# Editing a minibinder against ribosomal protein uS10c

The target is small ribosomal subunit protein uS10c from Thalassiosira pseudonana: MEIKPNEKIRVRLESFNHELLNTSCQKIMEITQNNNVDNVGVVSLPTDKRIYCVLRSPHVNKDSREHFEIRTHKRILEISYDSSVNIFDLLVKSDLPPGVLYRICLS

The starting design is a 70-residue minibinder: DNFRMEMLIFKAPDEKDGILRTYVNVDIREKNKDGSIDYFEMTMVDGRIVSMIAKSKEAMEKYMRMLGLQ

Here is the predicted structure of the unmutated complex.
Amino acid sequence: MEIKPNEKIRVRLESFNHELLNTSCQKIMEITQNNNVDNVGVVSLPTDKRIYCVLRSPHVNKDSREHFEIRTHKRILEISYDSSVNIFDLLVKSDLPPGVLYRICLS
Amino acid sequence: DNFRMEMLIFKAPDEKDGILRTYVNVDIREKNKDGSIDYFEMTMVDGRIVSMIAKSKEAMEKYMRMLGLQ
Repeated sequence: MEIKPNEKIRVRLESFNHELLNTSCQKIMEITQNNNVDNVGVVSLPTDKRIYCVLRSPHVNKDSREHFEIRTHKRILEISYDSSVNIFDLLVKSDLPPGVLYRICLS
Repeated sequence: DNFRMEMLIFKAPDEKDGILRTYVNVDIREKNKDGSIDYFEMTMVDGRIVSMIAKSKEAMEKYMRMLGLQ
């Protein structure tokens, strides 16, 4: 049964690899179309960047500091579905590639 | 605003054998009318529950039922 009576959820997909997000979105859309889901909307979010400043040596001068950037690509799928559909089971059964995270928040 | 659930689904290699497995992490927080907080945390690997922590047995049963696991 459903987690809550909710005919609409937002699935946030996160990955360091933009191509994997595209593949995962396509897979979810195919699975939802095959299982009587009414509508799937796609929203791209800005890439989340985290910048880390690391000193590699105790003999560091100001001009030799290094910066690492970690990029997390994000996309939201908004899925509208009939309460008879177990949407969480469909998402768990989806064949997602490694390196993609599905994040679902309800409130 | 008294109920919040976060679910994470991802595939990753098992640390022991390197086999790709599907992980589900669930985190539920719910504020009761008396102000107390019910909590439920669960991890599944390939559809099997491998850990579960809840405030009480009643909370555990409630949220497992909500998730369709009972």

The site combines a target strand, Leu101 to Leu106, with a helix bearing Phe88, Leu91 and Val92 and the loops around them. The binder's first strand runs alongside, with Met5, Met7 and Ile9 hydrogen bonding backbone to backbone with the target's Leu106, Ile104 and Tyr102. Below, residues numbered 86 and up are the target's, and lower numbers are the binder's unless marked otherwise.

All structures and effects on binding here are a model's predictions, not measurements. Each variant is built on the current lead and compared with it, beginning with the starting design.

## What do Leu8 to Val and Phe10 to Tyr do?

Predicted binding is about the same, so the starting design stays. The smaller Val8 still reaches the target's Leu101 and Arg103, and Tyr10 rests against Leu101 as Phe did.

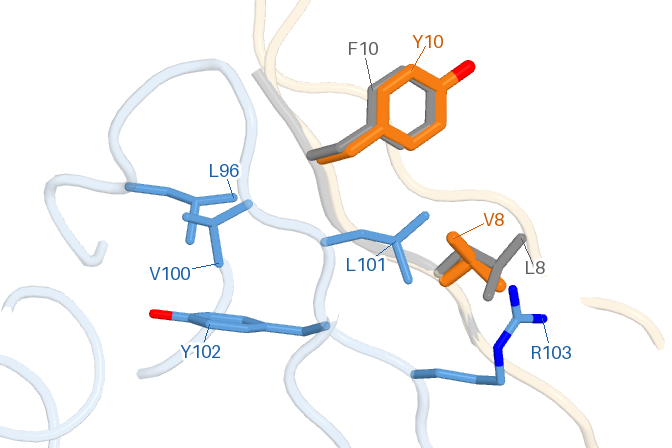
Leu8 to Val and Phe10 to Tyr near the target's Leu101 and Arg103, with old side chains gray, new ones orange and target residues blue. Each close-up shows one of several predicted models, with close polar atoms joined by dashes; the discussion ignores those that don't recur across predictions.

## What about Met7 to Phe and Phe10 to Ile?

The variant ranks about level and is not kept. Phe7 adds Leu91 and Leu106 to methionine's contacts with Phe88 and Ile104. However, Ile10 only grazes Leu101 and Met5 loses Phe88, so gains and losses may cancel.

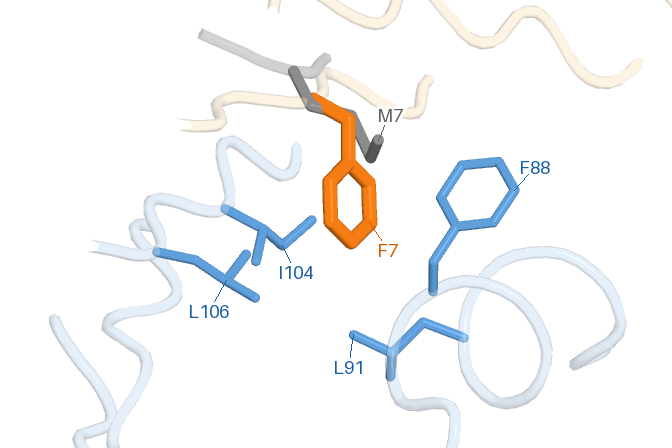
Met7 to Phe among the target's Phe88, Leu91, Ile104 and Leu106.

## How do Met5 to Tyr and Glu6 to Asn fare?

They are predicted to weaken binding and are dropped. The model cannot place this binder with confidence. Tyrosine may fit poorly where flexible Met5 lay against Phe88 and Leu106, and neutral asparagine cannot replace Glu6's salt bridge to Arg103.

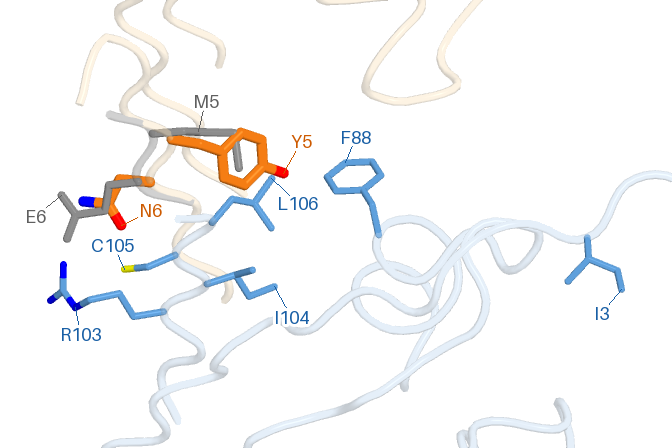
Met5 to Tyr and Glu6 to Asn beside the target's Phe88, Arg103 and Leu106.

## What comes of Asp1 to Ser and Glu41 to Ile?

Predicted binding is stronger, and this becomes the current lead. The contacts explain little: Ser1 just brushes Ser107, and position 41 has no lasting contact before or after. Removing negative charge might help, as might isoleucine's preference for strands.

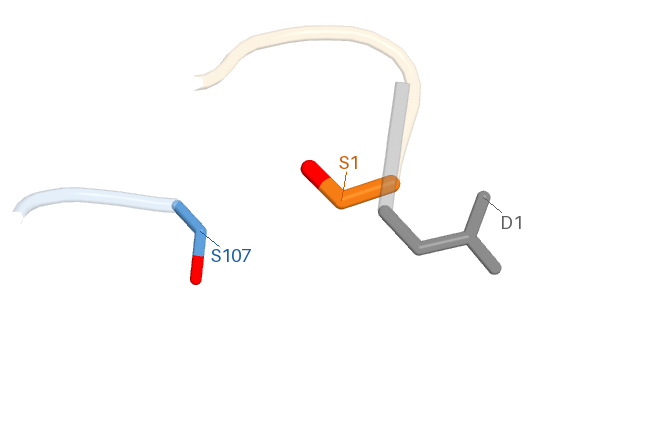
Asp1 to Ser near the target's Ser107.

## What happens with Met7 to Lys and Leu20 to Trp?

This variant ranks far worse and is discarded. Its position on the target is uncertain. Lysine would bring a charge into Met7's oily spot by Phe88 and Ile104, a likely cost, though bulky tryptophan could also disturb Leu20's contact with Pro98.

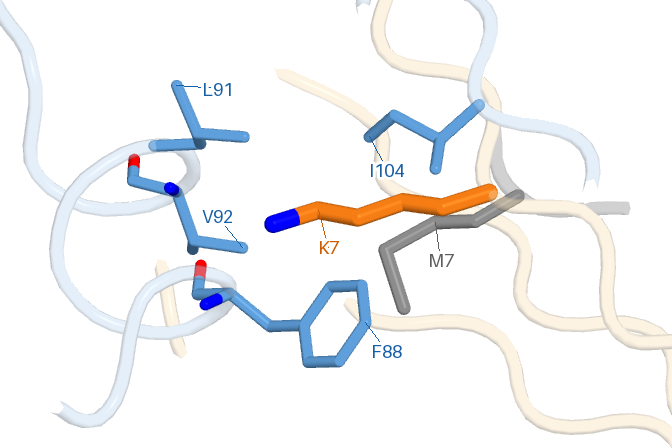
Met7 to Lys, laid onto the earlier design's pose, with the target's Phe88 and Ile104.

## Where do Ser1 to Asn and Leu20 to Glu take the design?

It is less likely to bind, by the model, so the lead stands. Asn1 loses the light touch on Ser107. Glu20 still meets Pro98, but a carboxylate is presumably a poorer partner than leucine for that nonpolar ring.

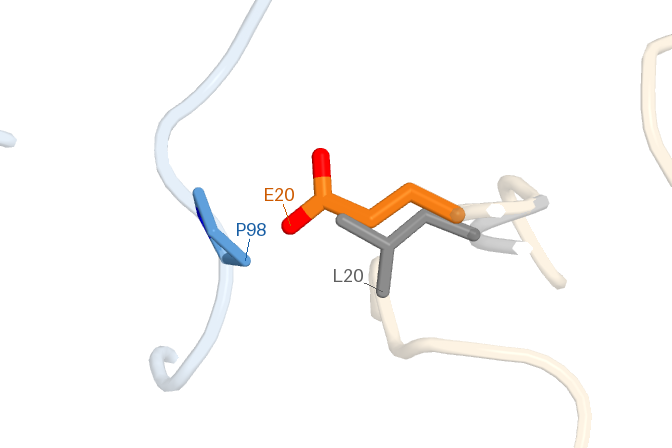
Leu20 to Glu beside the target's Pro98.

## What do Leu8 to Ile and Ala54 to Pro change?

The result is expected to be a stronger binder and takes over as the current lead. Ile8 keeps Leu101 and Arg103, while position 54 stays off the target. Met7 and Met44 now reach Val92, although Phe10 slips from Leu101. Branched isoleucine may steady the strand, but the edits' contributions cannot be separated.

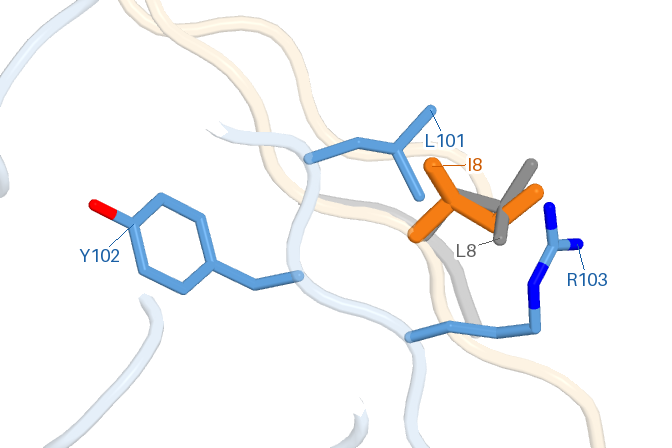
Leu8 to Ile against the target's Leu101 and Arg103.

## How about Met7 to Ala and Lys11 to Met?

Predicted binding is much weaker, and neither edit is kept. Ala7 retains its backbone hydrogen bond and contacts with Phe88 and Ile104, but it loses Val92, as does Met44. Met11 still touches Pro98 but cannot form lysine's salt bridge to Asp95. Both lost packing and lost charge pairing plausibly contribute.

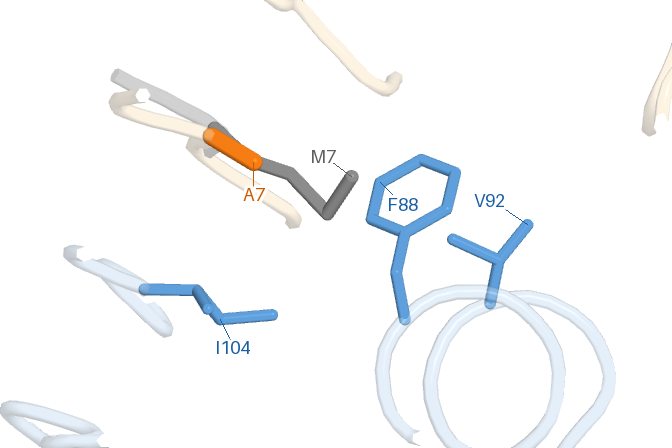
Met7 to Ala with the target's Phe88, Val92 and Ile104.

## What follows from Arg4 to Asn and Leu69 to Val?

The pair ranks far worse, leaving the lead in place. Asn4 skims Leu106 and Ser107 just as arginine did, Val69 loses a faint contact with Asp89, and Met44 leaves Val92. These modest shifts do not account for so large a drop.

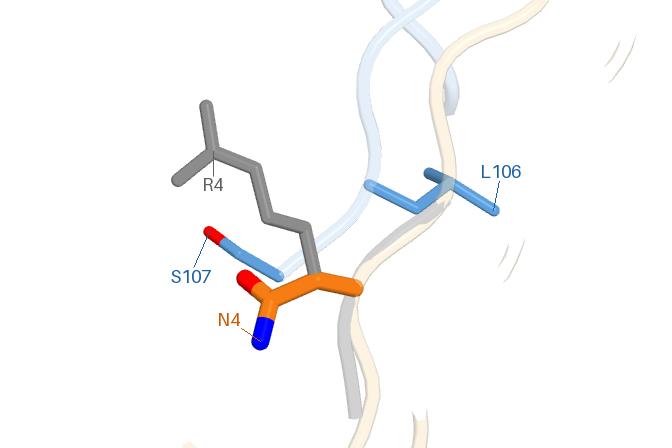
Arg4 to Asn near the target's Leu106 and Ser107.

## What is the effect of Met5 to Gln and Ile9 to Thr?

They are predicted to weaken binding greatly and are set aside. No reliable complex emerges. Met5 lay against Phe88 and Leu106, and Ile9 against Leu91 and Tyr102. The replacements are similar in size but polar, which suggests that this surface needs hydrophobic partners.

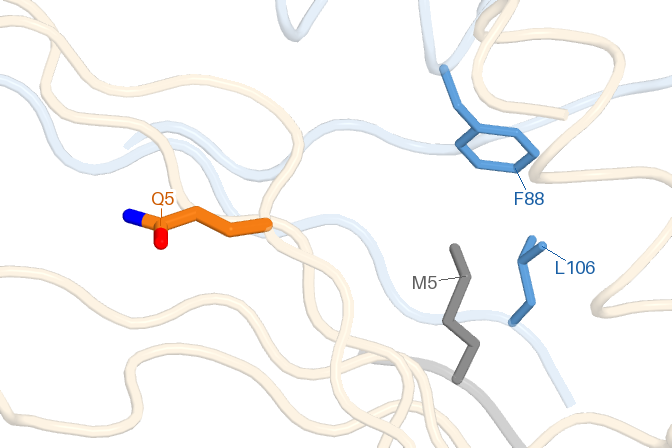
Met5 to Gln, laid onto the earlier design's pose, with the target's Phe88 and Leu106.

## How do Phe10 to Tyr and Ile53 to Glu compare?

This variant ranks better and becomes the current lead. Tyr10 only grazes Val100, like Phe before it, and position 53 remains away from the target, so contacts offer no explanation. Tyr10 brought no gain when paired with Val8, which hints at Glu53 or the changed background without settling it.

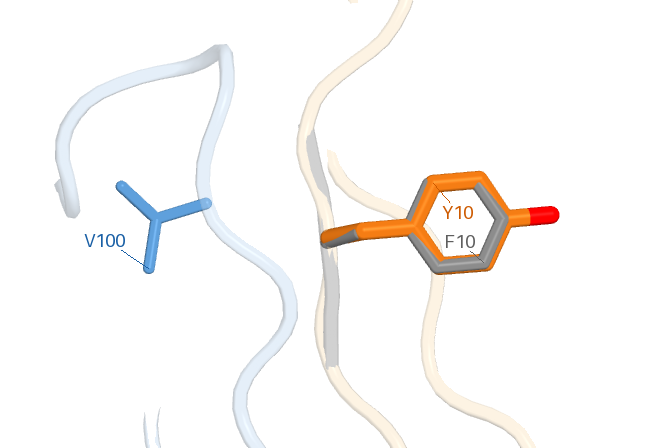
Phe10 to Tyr near the target's Val100.

## What do Arg4 to Lys and Ile9 to Leu bring?

Predicted binding is weaker, so the lead is unchanged. Lys4 stays peripheral, and Leu9 adds Val92 to isoleucine's contacts. But Met5 loses Phe88, Met7 loses its side-chain contact with Ile104, and Lys11 trades its Asp95 salt bridge for contacts with Ser94 and Leu96. Leucine's different branching may shift the strand.

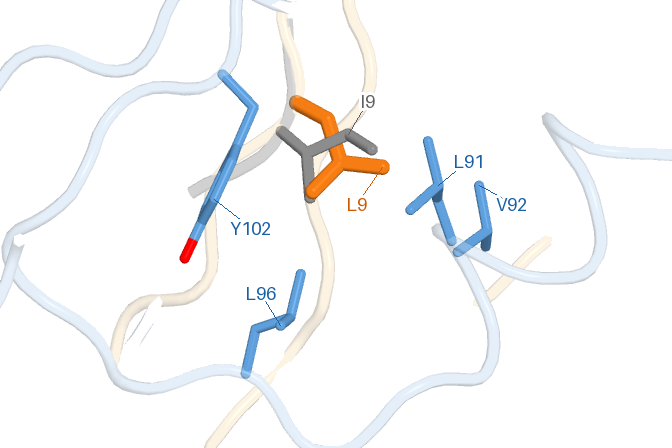
Ile9 to Leu among the target's Leu91, Val92 and Tyr102.

## What about Met44 to Gln and Leu69 to Lys?

The variant is expected to be a weaker binder and is not kept. Polar Gln44 gives up methionine's contact with Val92, a plausible cause even though Ile9 picks that residue up. Lys69 merely brushes Asp89, forming no salt bridge, and Lys11 loses Pro98.

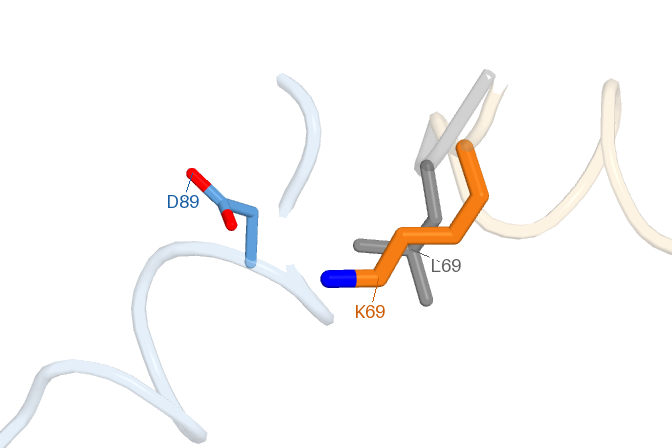
Leu69 to Lys near the target's Asp89.

## How do Ser1 to Asp and Glu6 to Arg play out?

Binding becomes far less likely, by the model, and both are dropped. The binder has no dependable placement. Asp1 was compatible with the starting pose, so suspicion falls on Arg6, which would replace the salt bridge to Arg103 with repulsion between like charges.

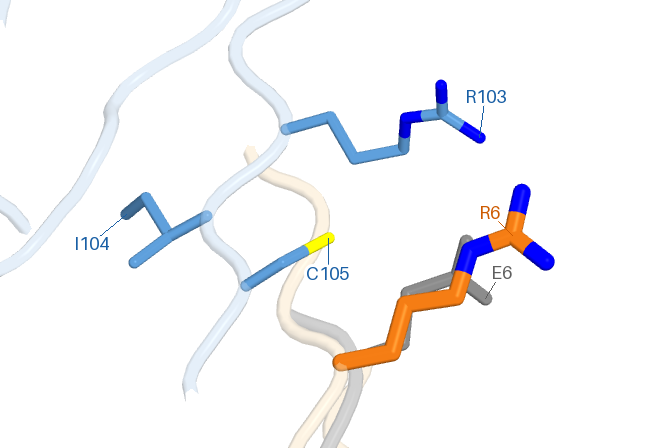
Glu6 to Arg beside the target's Arg103 and Cys105.

## What happens with Met7 to Phe and Ile9 to Val?

This design ranks far worse, and the lead holds. The model finds no convincing arrangement. Phe7 was tolerated earlier alongside Ile9, so the shorter Val9 may leave a gap by Leu91 and Tyr102, or Phe7 may not suit this newer background.

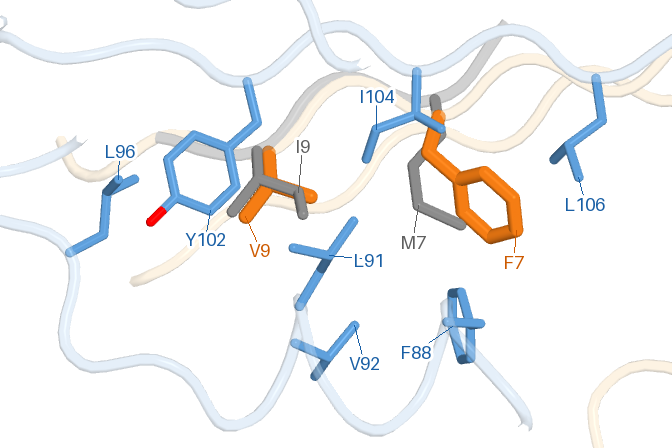
Met7 to Phe and Ile9 to Val with the target's Phe88, Leu91, Tyr102 and Ile104.

## What comes of Phe3 to Val and Gly68 to Thr?

Predicted binding is much weaker, so neither carries forward. Val3 loses light contacts with Leu106 and Ser107, and Thr68 with Asn86 and Asp89. Despite some new contacts elsewhere, Met5, Glu6 and Ile8 lose Phe88, Cys105 and Leu101 respectively. The effect may be indirect, since glycine allows loop shapes that threonine resists.

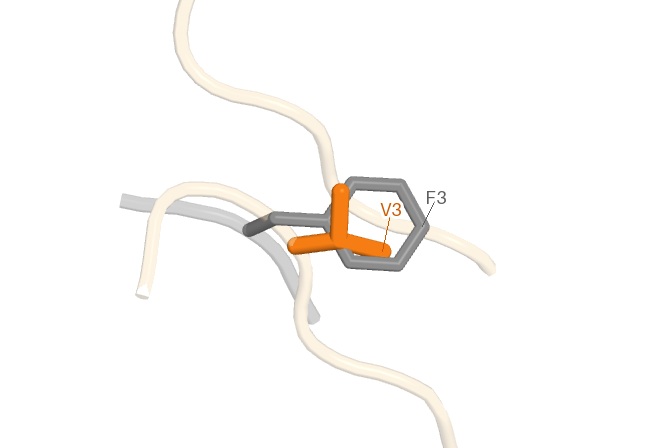
Phe3 to Val, with the old binder laid onto the new pose and no target residue close enough to draw.

## The final design

The best design overall is: SNFRMEMIIYKAPDEKDGILRTYVNVDIREKNKDGSIDYFIMTMVDGRIVSMEPKSKEAMEKYMRMLGLQ

It carries Asp1 to Ser, Leu8 to Ile, Phe10 to Tyr, Glu41 to Ile, Ile53 to Glu and Ala54 to Pro. It ranks far better than the start, and its modelled interface is confident.

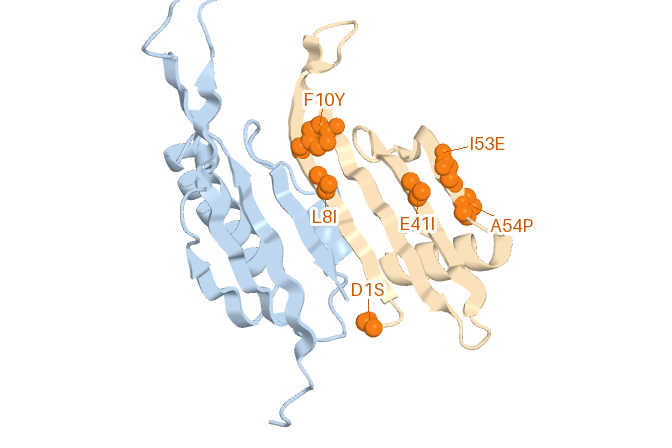
The final complex, with the target pale blue, the binder pale orange and side chains that differ from the start as orange spheres.

## What this target wants

The predictions favor a binder strand that pairs with the target's Tyr102, Ile104 and Leu106 and covers the neighboring hydrophobic surface. Met5 meets Phe88 and Leu106, Met7 meets Phe88, Val92 and Ile104, and Ile9 meets Leu91 and Tyr102. Every variant replacing Ile9 ranks worse, even with leucine or valine. Val24 and Met44 add nonpolar cover for Val92, while Leu67 lies against Phe88 and hydrogen bonds to Asn86.

Around this core, the model favors an acid at position 6 for Arg103, a lysine at 11 for Asp95, and an aliphatic side chain at 8 against Leu101. Position 10 is more forgiving.

Because edits come in pairs, individual blame remains an inference. Still, the predictions argue against polar replacements at 5, 7, 9, 20 or 44, a tiny side chain at 7, and positive charge facing Arg103. They also advise care around positions 3, 4, 68 and 69, where contacts are faint yet every variant tried is expected to bind more weakly.